# Fitting a minibinder to an FeS-binding protein

The starting design is a 94-residue minibinder that pairs its first strand with a strand of the target and rests a helix on each side. The target is an FeS-binding protein from Planctomycetota, or possibly one domain of it. All structures and binding outcomes here are computed, and none has been tested by experiment.

Target: MSPRKFFCTFPQERISEPIISHTLGEKFGVVPNIRAASIDDAVALVAVEIEGDPEQIEKAVAYLVEKGVKVEEMAADGENPSA

Starting design: SSKRLRQFLYLSLDSDGKYRLFLGENPEPEDDDPVAIMEAFMKNPEKEVGNVLSDEIASSREEFEKIFEKAIEKADEKHRDFFRNVFENFLAAQ

A model of the two together, with the target as the first chain:
Amino acid sequence: MSPRKFFCTFPQERISEPIISHTLGEKFGVVPNIRAASIDDAVALVAVEIEGDPEQIEKAVAYLVEKGVKVEEMAADGENPSA
Amino acid sequence: SSKRLRQFLYLSLDSDGKYRLFLGENPEPEDDDPVAIMEAFMKNPEKEVGNVLSDEIASSREEFEKIFEKAIEKADEKHRDFFRNVFENFLAAQ
């Protein structure tokens, strides 16, 4: 089963990102795999692949949004086709 | 502008069992589209950073951990805990 891919933006300047890895596994039984990350003084951003039951992935995303994380899913057709 | 140093970490494990770590920075980040910037970074990390701090390949988890410990010394001190958490997450997910 192919993992779903998301970009998660944390509005806080905290350096504590285990919430994705530990909380999502514990609450939803999904496997988050962080492939890339960026950080500056204002925000932290992670690119995460989440593998698991589709319904649990949706619950995991809703949980992150409830916690104030901005979640954007990577679409298969990319971003903008304006050429 | 460049006072807001943005640092990037990319991690991968391919089907041949080879790990890659890329650590870079951009002293002049664009602030209006961080998701688009990250997406471009993942496609071609070297193109999207102003300075490459580490770009290494390892053939074992032990070697990869050593590469990370060396690379993290080049990261800004206030970013190191974040990158270590990301690295540990990546390893645990493999």

Binder Gln7, Leu9 and Leu11 form backbone hydrogen bonds with target Ile39, Ala37 and Arg35. The binder's first helix covers target Phe7 and Ala36, while its third runs from target Ile39 to Asn33. Binder Arg6 and Lys78 form salt bridges with target Asp40 and Asp41, respectively.

Each round makes replacements in the binder and is compared with the baseline, the best design so far.

## The flanking helices

What do p.Val35Phe, p.Phe82Ile and p.Asn89His do together? Predicted affinity falls sharply. Binder Phe82 spreads across a largely nonpolar patch that includes target Ile15, Ala37, Ile39, Ala44 and Val46, but the smaller isoleucine reaches only Ile15 and Ile39. Binder His89 lacks the asparagine's hydrogen bonds to target Ser21 and Ile34, while position 35 stays on target Phe7. Either loss could contribute.

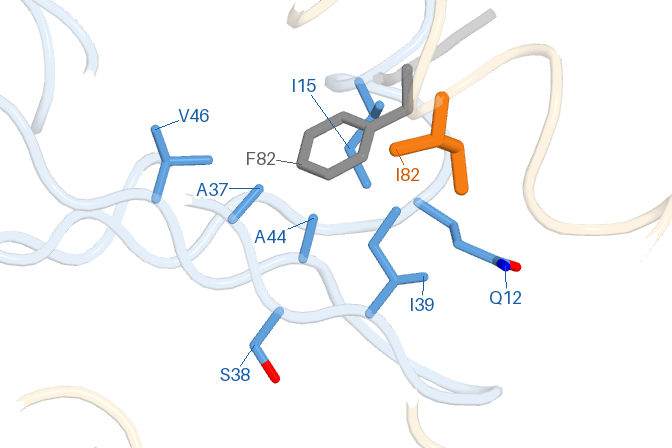
The p.Phe82Ile site near target Ile15, Ala37 and Ile39, with the old side chain gray, the new one orange and target residues blue. Throughout, dashed lines are the polar contacts of just the one model drawn; a bond that most other predictions lack is treated as absent in the text.

How does the design respond to p.Val35Ile and p.Asn85Gln? Predicted binding is about the same, and the baseline stands. Isoleucine keeps target Phe7 and also reaches Glu72, while glutamine, like the asparagine before it, only grazes the target from Ile15 to Pro18.

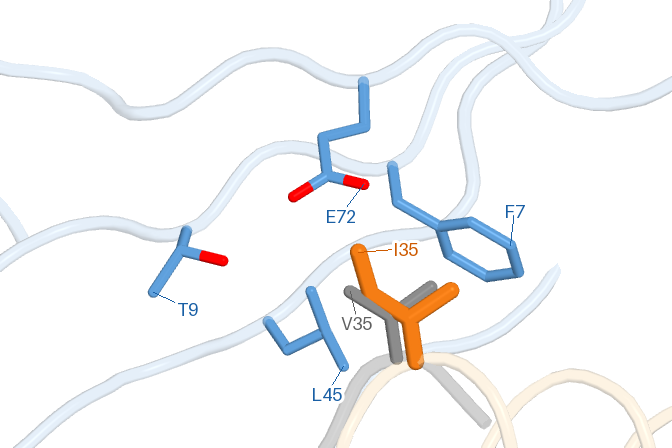
The p.Val35Ile site with target Phe7, Leu45 and Glu72.

What follows from p.Asp81Glu, p.Phe83Tyr and p.Asn89Ser? The set is predicted to weaken binding. The longer Glu81 reaches target Ser16, and Tyr83 stays against target Ile39. Ser89 still touches target Ser21 and Ile34 but lacks the former hydrogen bonds. That loss, or a tyrosine hydroxyl in nonpolar surroundings, may be the cost.

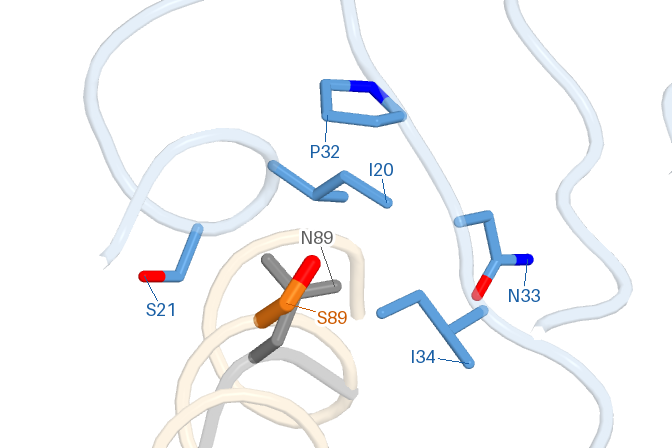
The p.Asn89Ser site with target Ser21, Pro32 and Ile34.

Where do p.Leu9Phe, p.His79Ile and p.Phe82Val lead? They bring a large predicted loss. Binder position 9 keeps its backbone bond, and position 79 still meets target Ile39. Val82, however, retains only target Ile15 and Ile39, and the salt bridge from binder Lys78 disappears. A small branched side chain again seems unable to cover the patch.

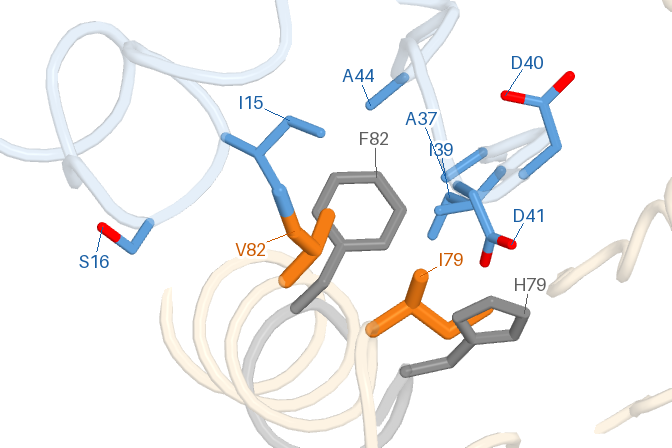
The p.Phe82Val and p.His79Ile sites with target Ile15, Ile39 and Asp41.

How do p.Val86Leu and p.Phe90Leu fare? Predicted binding is weaker. Binder position 86 keeps target Ile34 but trades Ala37 for Val46, and position 90 remains marginal. Leucine may be too bulky at 86, though the contacts offer no clear explanation.

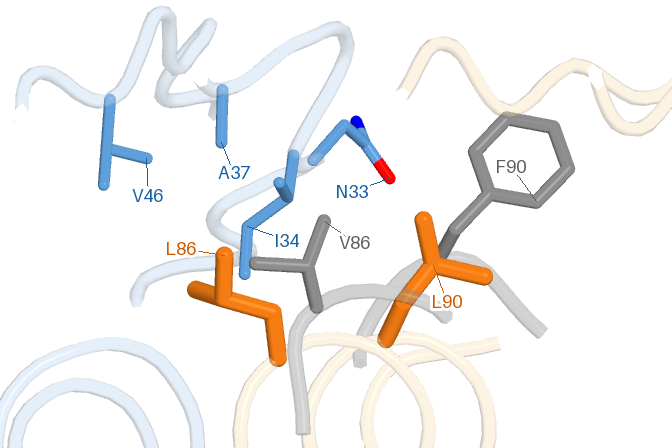
The p.Val86Leu and p.Phe90Leu sites with target Ile34, Ala37 and Val46.

## The paired strand and its surroundings

What is the effect of p.Arg4Glu, p.Arg6Ile and p.Leu9Asp? They are expected to reduce affinity. Binder position 6 loses its packing and its salt bridge to target Asp40, position 4 no longer brushes target Asp41, and position 9 loses its backbone bond to target Ala37. Making the binder more negative near these aspartates probably hurts, as may the loosened strand pairing.

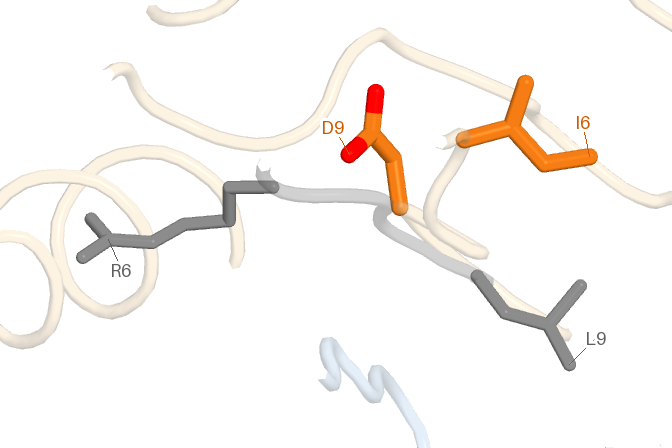
The p.Arg6Ile and p.Leu9Asp sites, with the old binder laid onto the new pose and no target residue close enough to draw.

What happens with p.Arg6Tyr, p.Tyr10Lys and p.Phe82His? Predicted affinity falls. Tyr6 touches target Asp40 but has no charge to pair with it, while Lys10 settles against target Ala36. His82 covers much of the old patch and hydrogen-bonds to the backbone of target Ser38, but loses target Glu17 and Val46. A polar ring may suit this surface less well, although the missing salt bridge could also account for the result.

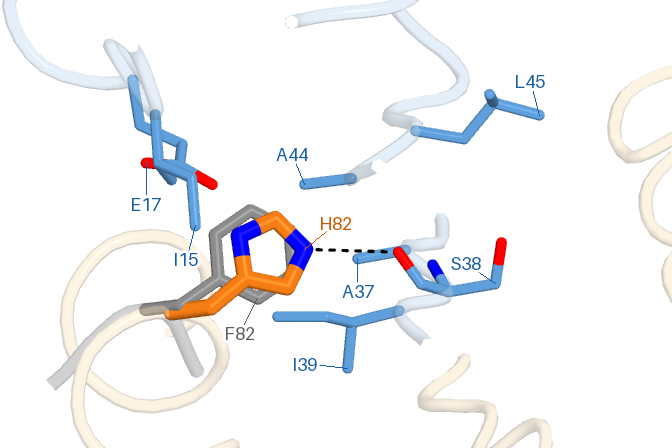
The p.Phe82His site with target Ile15, Ala37, Ser38 and Ile39.

What comes of p.Val35Leu, p.Glu39Arg and p.Asp81Glu? Predicted affinity is essentially unchanged, so none is kept. Leu35 preserves the contact with target Phe7, whereas Arg39 leaves that ring and skims target Met74 and Ala75. Glu81 only brushes target Ser16. These positions appear fairly tolerant.

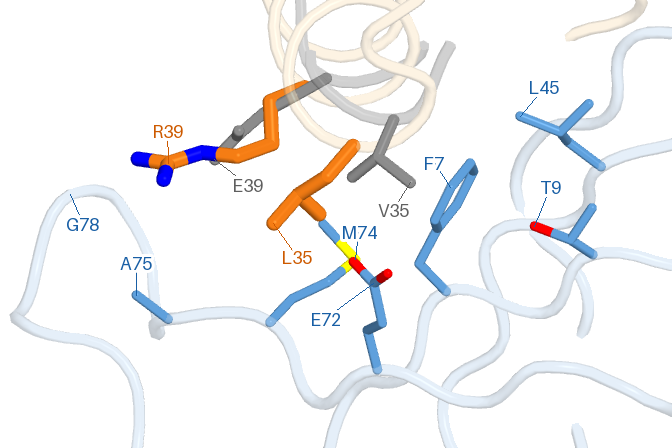
The p.Val35Leu and p.Glu39Arg sites with target Phe7, Met74 and Ala75.

How does the interface take p.Arg6Phe, p.Pro34Leu and p.Phe90Trp? The result is a predicted loss. Phe6 lies against target Ile39 and Asp40, and the salt bridge to Asp40 passes to binder Arg4. Leu34 makes only glancing contact. Trp90 gains packing on target Ile34, but binder Leu11 loses its strand bond and binder Ala93 leaves target Asn33, suggesting that the larger ring may crowd this end.

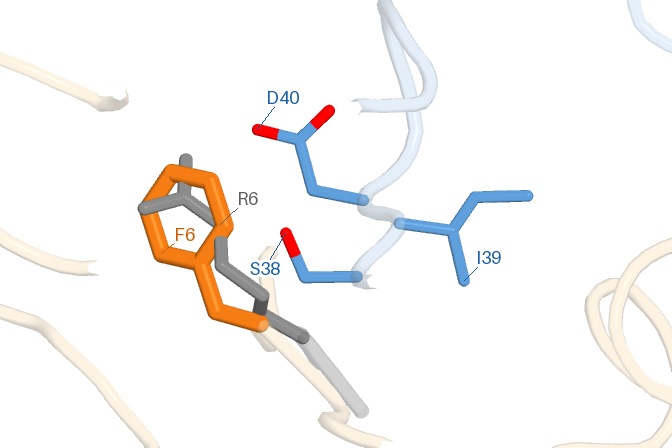
The p.Arg6Phe site with target Ser38, Ile39 and Asp40.

## Along target Pro32 to Ile39

What do p.Val86Ala and p.Asn89Ser do as a pair? They are predicted to strengthen binding, and both enter the baseline. Ala86 gives up target Ala37 but keeps Ile34. Ser89 lacks the asparagine's hydrogen bond to target Ser21 but bonds to the backbone of both Pro32 and Ile34. Binder Phe83 now reaches target Ala37, and binder Leu11 adds a hydrogen bond to target Arg35.

Smaller side chains may let the helix sit closer. Serine made no such backbone bonds when Val86 was present, so its value probably depends on its neighbours.

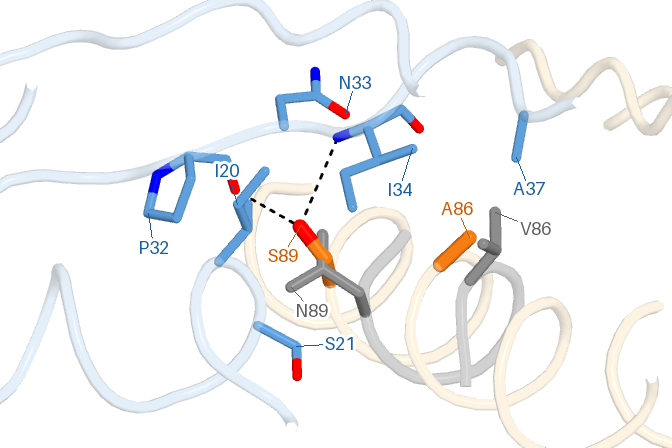
The p.Asn89Ser and p.Val86Ala sites with target Pro32, Ile34 and Ala37.

What about p.Leu5Phe and p.Leu11Met? Predicted binding holds level, and the baseline is retained. Position 5 still only skirts target Ile39 and Asp40. Met11 keeps the hydrogen bonds to target Arg35, as one might expect for bonds that rely on the backbone.

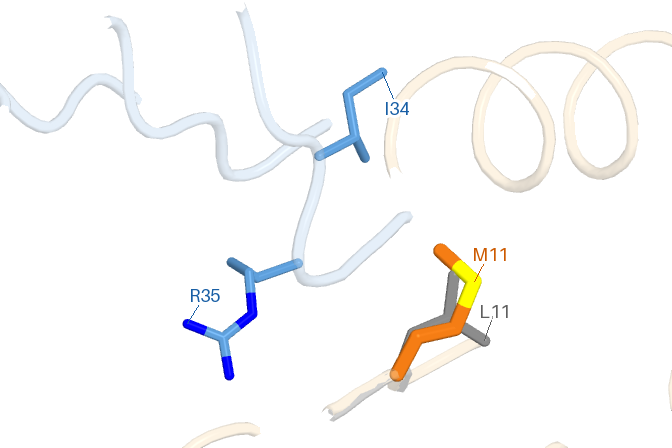
The p.Leu11Met site with target Ile34 and Arg35.

How do p.Phe83Trp and p.Phe90Ala change things? Predicted binding is much weaker. Trp83 adds target Ser38 to its contacts with Ala37 and Ile39, but Ala90 loses the packing on target Arg35 that Phe90 has in this baseline. Binder Leu11 loses its extra hydrogen bond, and binder Gln94 loses its bond to target Asn33. A cavity at 90, crowding at 83, or both may unsettle the helix.

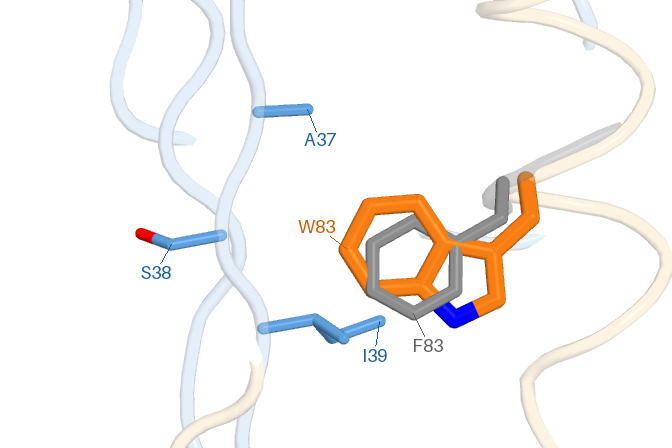
The p.Phe83Trp site with target Ala37, Ser38 and Ile39.

## The rim of the interface

What results from p.Val35Ile, p.Ser54Glu and p.Asn85Gln? Predicted affinity rises, and all three are carried forward. Ile35 extends from target Phe7 to Leu45 and Glu72, and the longer Gln85 spans target Pro18 and Ser21, where asparagine met only Pro18. Binder Phe82 also gains target Phe10. Position 54 makes no lasting target contact with either side chain.

The replacements at 35 and 85 made no predicted difference earlier, so the gain may depend on Ala86 and Ser89, or on an indirect effect of Glu54.

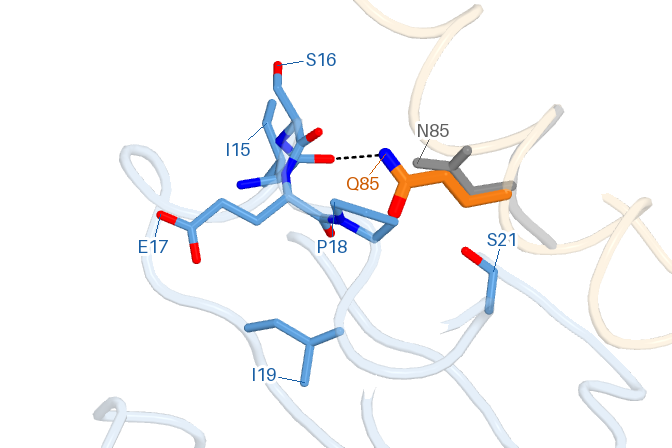
The p.Asn85Gln site with target Glu17, Pro18 and Ser21.

What do p.His79Phe and p.Asp81Ala bring? The pair is expected to reduce affinity. Phe79 keeps target Ile39 and adds Asp40, placing a nonpolar ring beside a charge, while Ala81 loses a faint contact with target Ser16. Binder Arg6 and Pro34 come away from target Val43, and binder Phe82 from target Leu45.

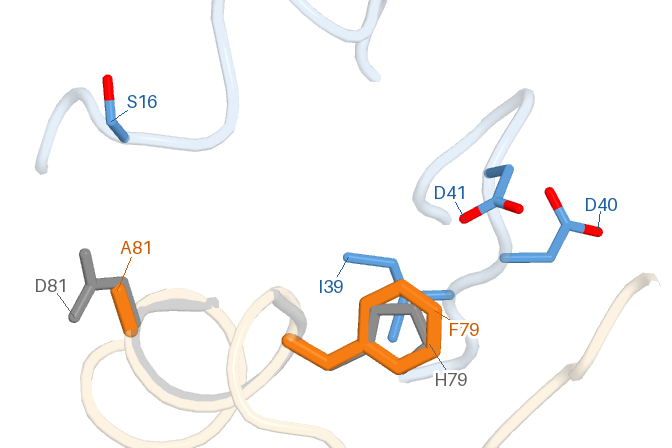
The p.His79Phe and p.Asp81Ala sites with target Ser16, Ile39 and Asp40.

How does p.His79Phe fare alongside p.Glu46Arg? Predicted binding is again weaker. Position 46 stays clear of the target before and after. Phe79 once more meets target Ile39 and Asp40, while binder Arg6 loses target Ser38 and Val43, and binder Pro34 also loses Val43.

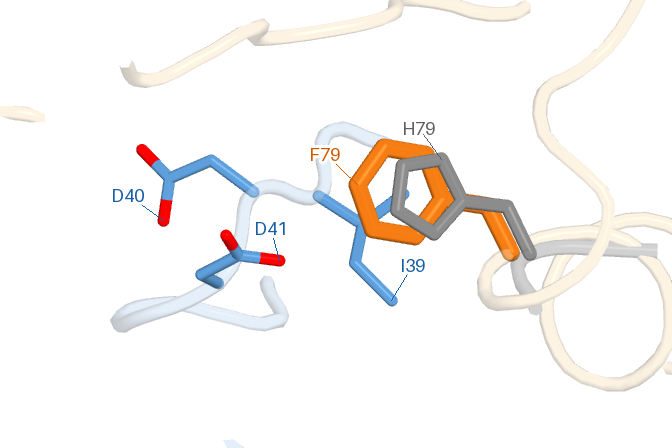
The p.His79Phe site with target Ile39, Asp40 and Asp41.

And what if p.His79Phe accompanies p.Asp16Ser? This too gives a predicted loss. Position 16 has no steady target contact in either form, and Phe79 makes the same contacts as before. Binder Arg6 loses target Val43, and binder Phe82 loses target Phe10 and Leu45. Phe79 is never tested alone, but its recurrence suggests that the larger, less polar ring disturbs nearby packing.

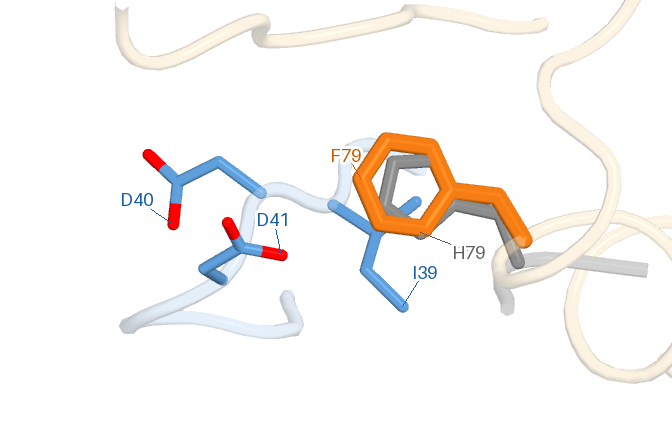
The p.His79Phe site beside target Ile39, Asp40 and Asp41.

## What the target wants

The best design carries p.Val35Ile, p.Ser54Glu, p.Asn85Gln, p.Val86Ala and p.Asn89Ser. Its interface is modelled with confidence, and its predicted binding is much stronger than that of the starting design.

Final design: SSKRLRQFLYLSLDSDGKYRLFLGENPEPEDDDPIAIMEAFMKNPEKEVGNVLEDEIASSREEFEKIFEKAIEKADEKHRDFFRQAFESFLAAQ

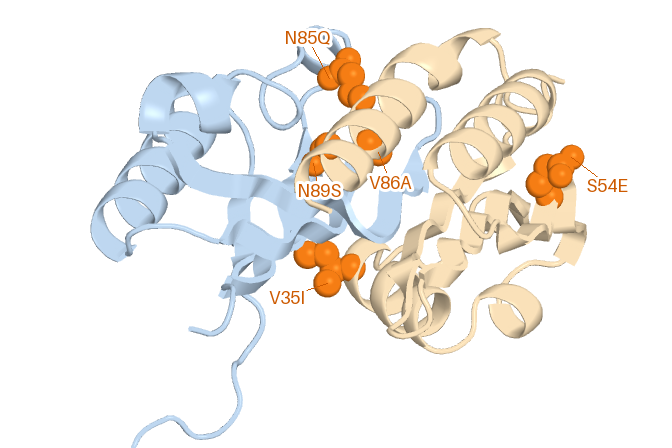
The whole final complex, with the target pale blue, the binder pale orange and side chains that differ from the start as orange spheres.

Because the replacements come in groups, preferences at single positions are inferences. The predictions favor intact backbone pairing through binder positions 7, 9 and 11, with Arg6 and Lys78 facing target Asp40 and Asp41. On the first helix, they favor a medium aliphatic side chain such as Ile35 over target Phe7, beside the unchanged packing of binder Met38.

On the third helix, they favor phenylalanine at 82 to cover the nonpolar patch, phenylalanines at 83 and 90, and histidine at 79. Small Ala86 and hydrogen-bonding Ser89 work together near target Ile34, with Gln85 reaching target Pro18 and Ser21.

The changes to avoid, by these predictions, are a smaller or polar residue at 82, an uncharged residue at 6, added acidity around the paired strand, phenylalanine at 79, and extra bulk at 83, 86 or 90.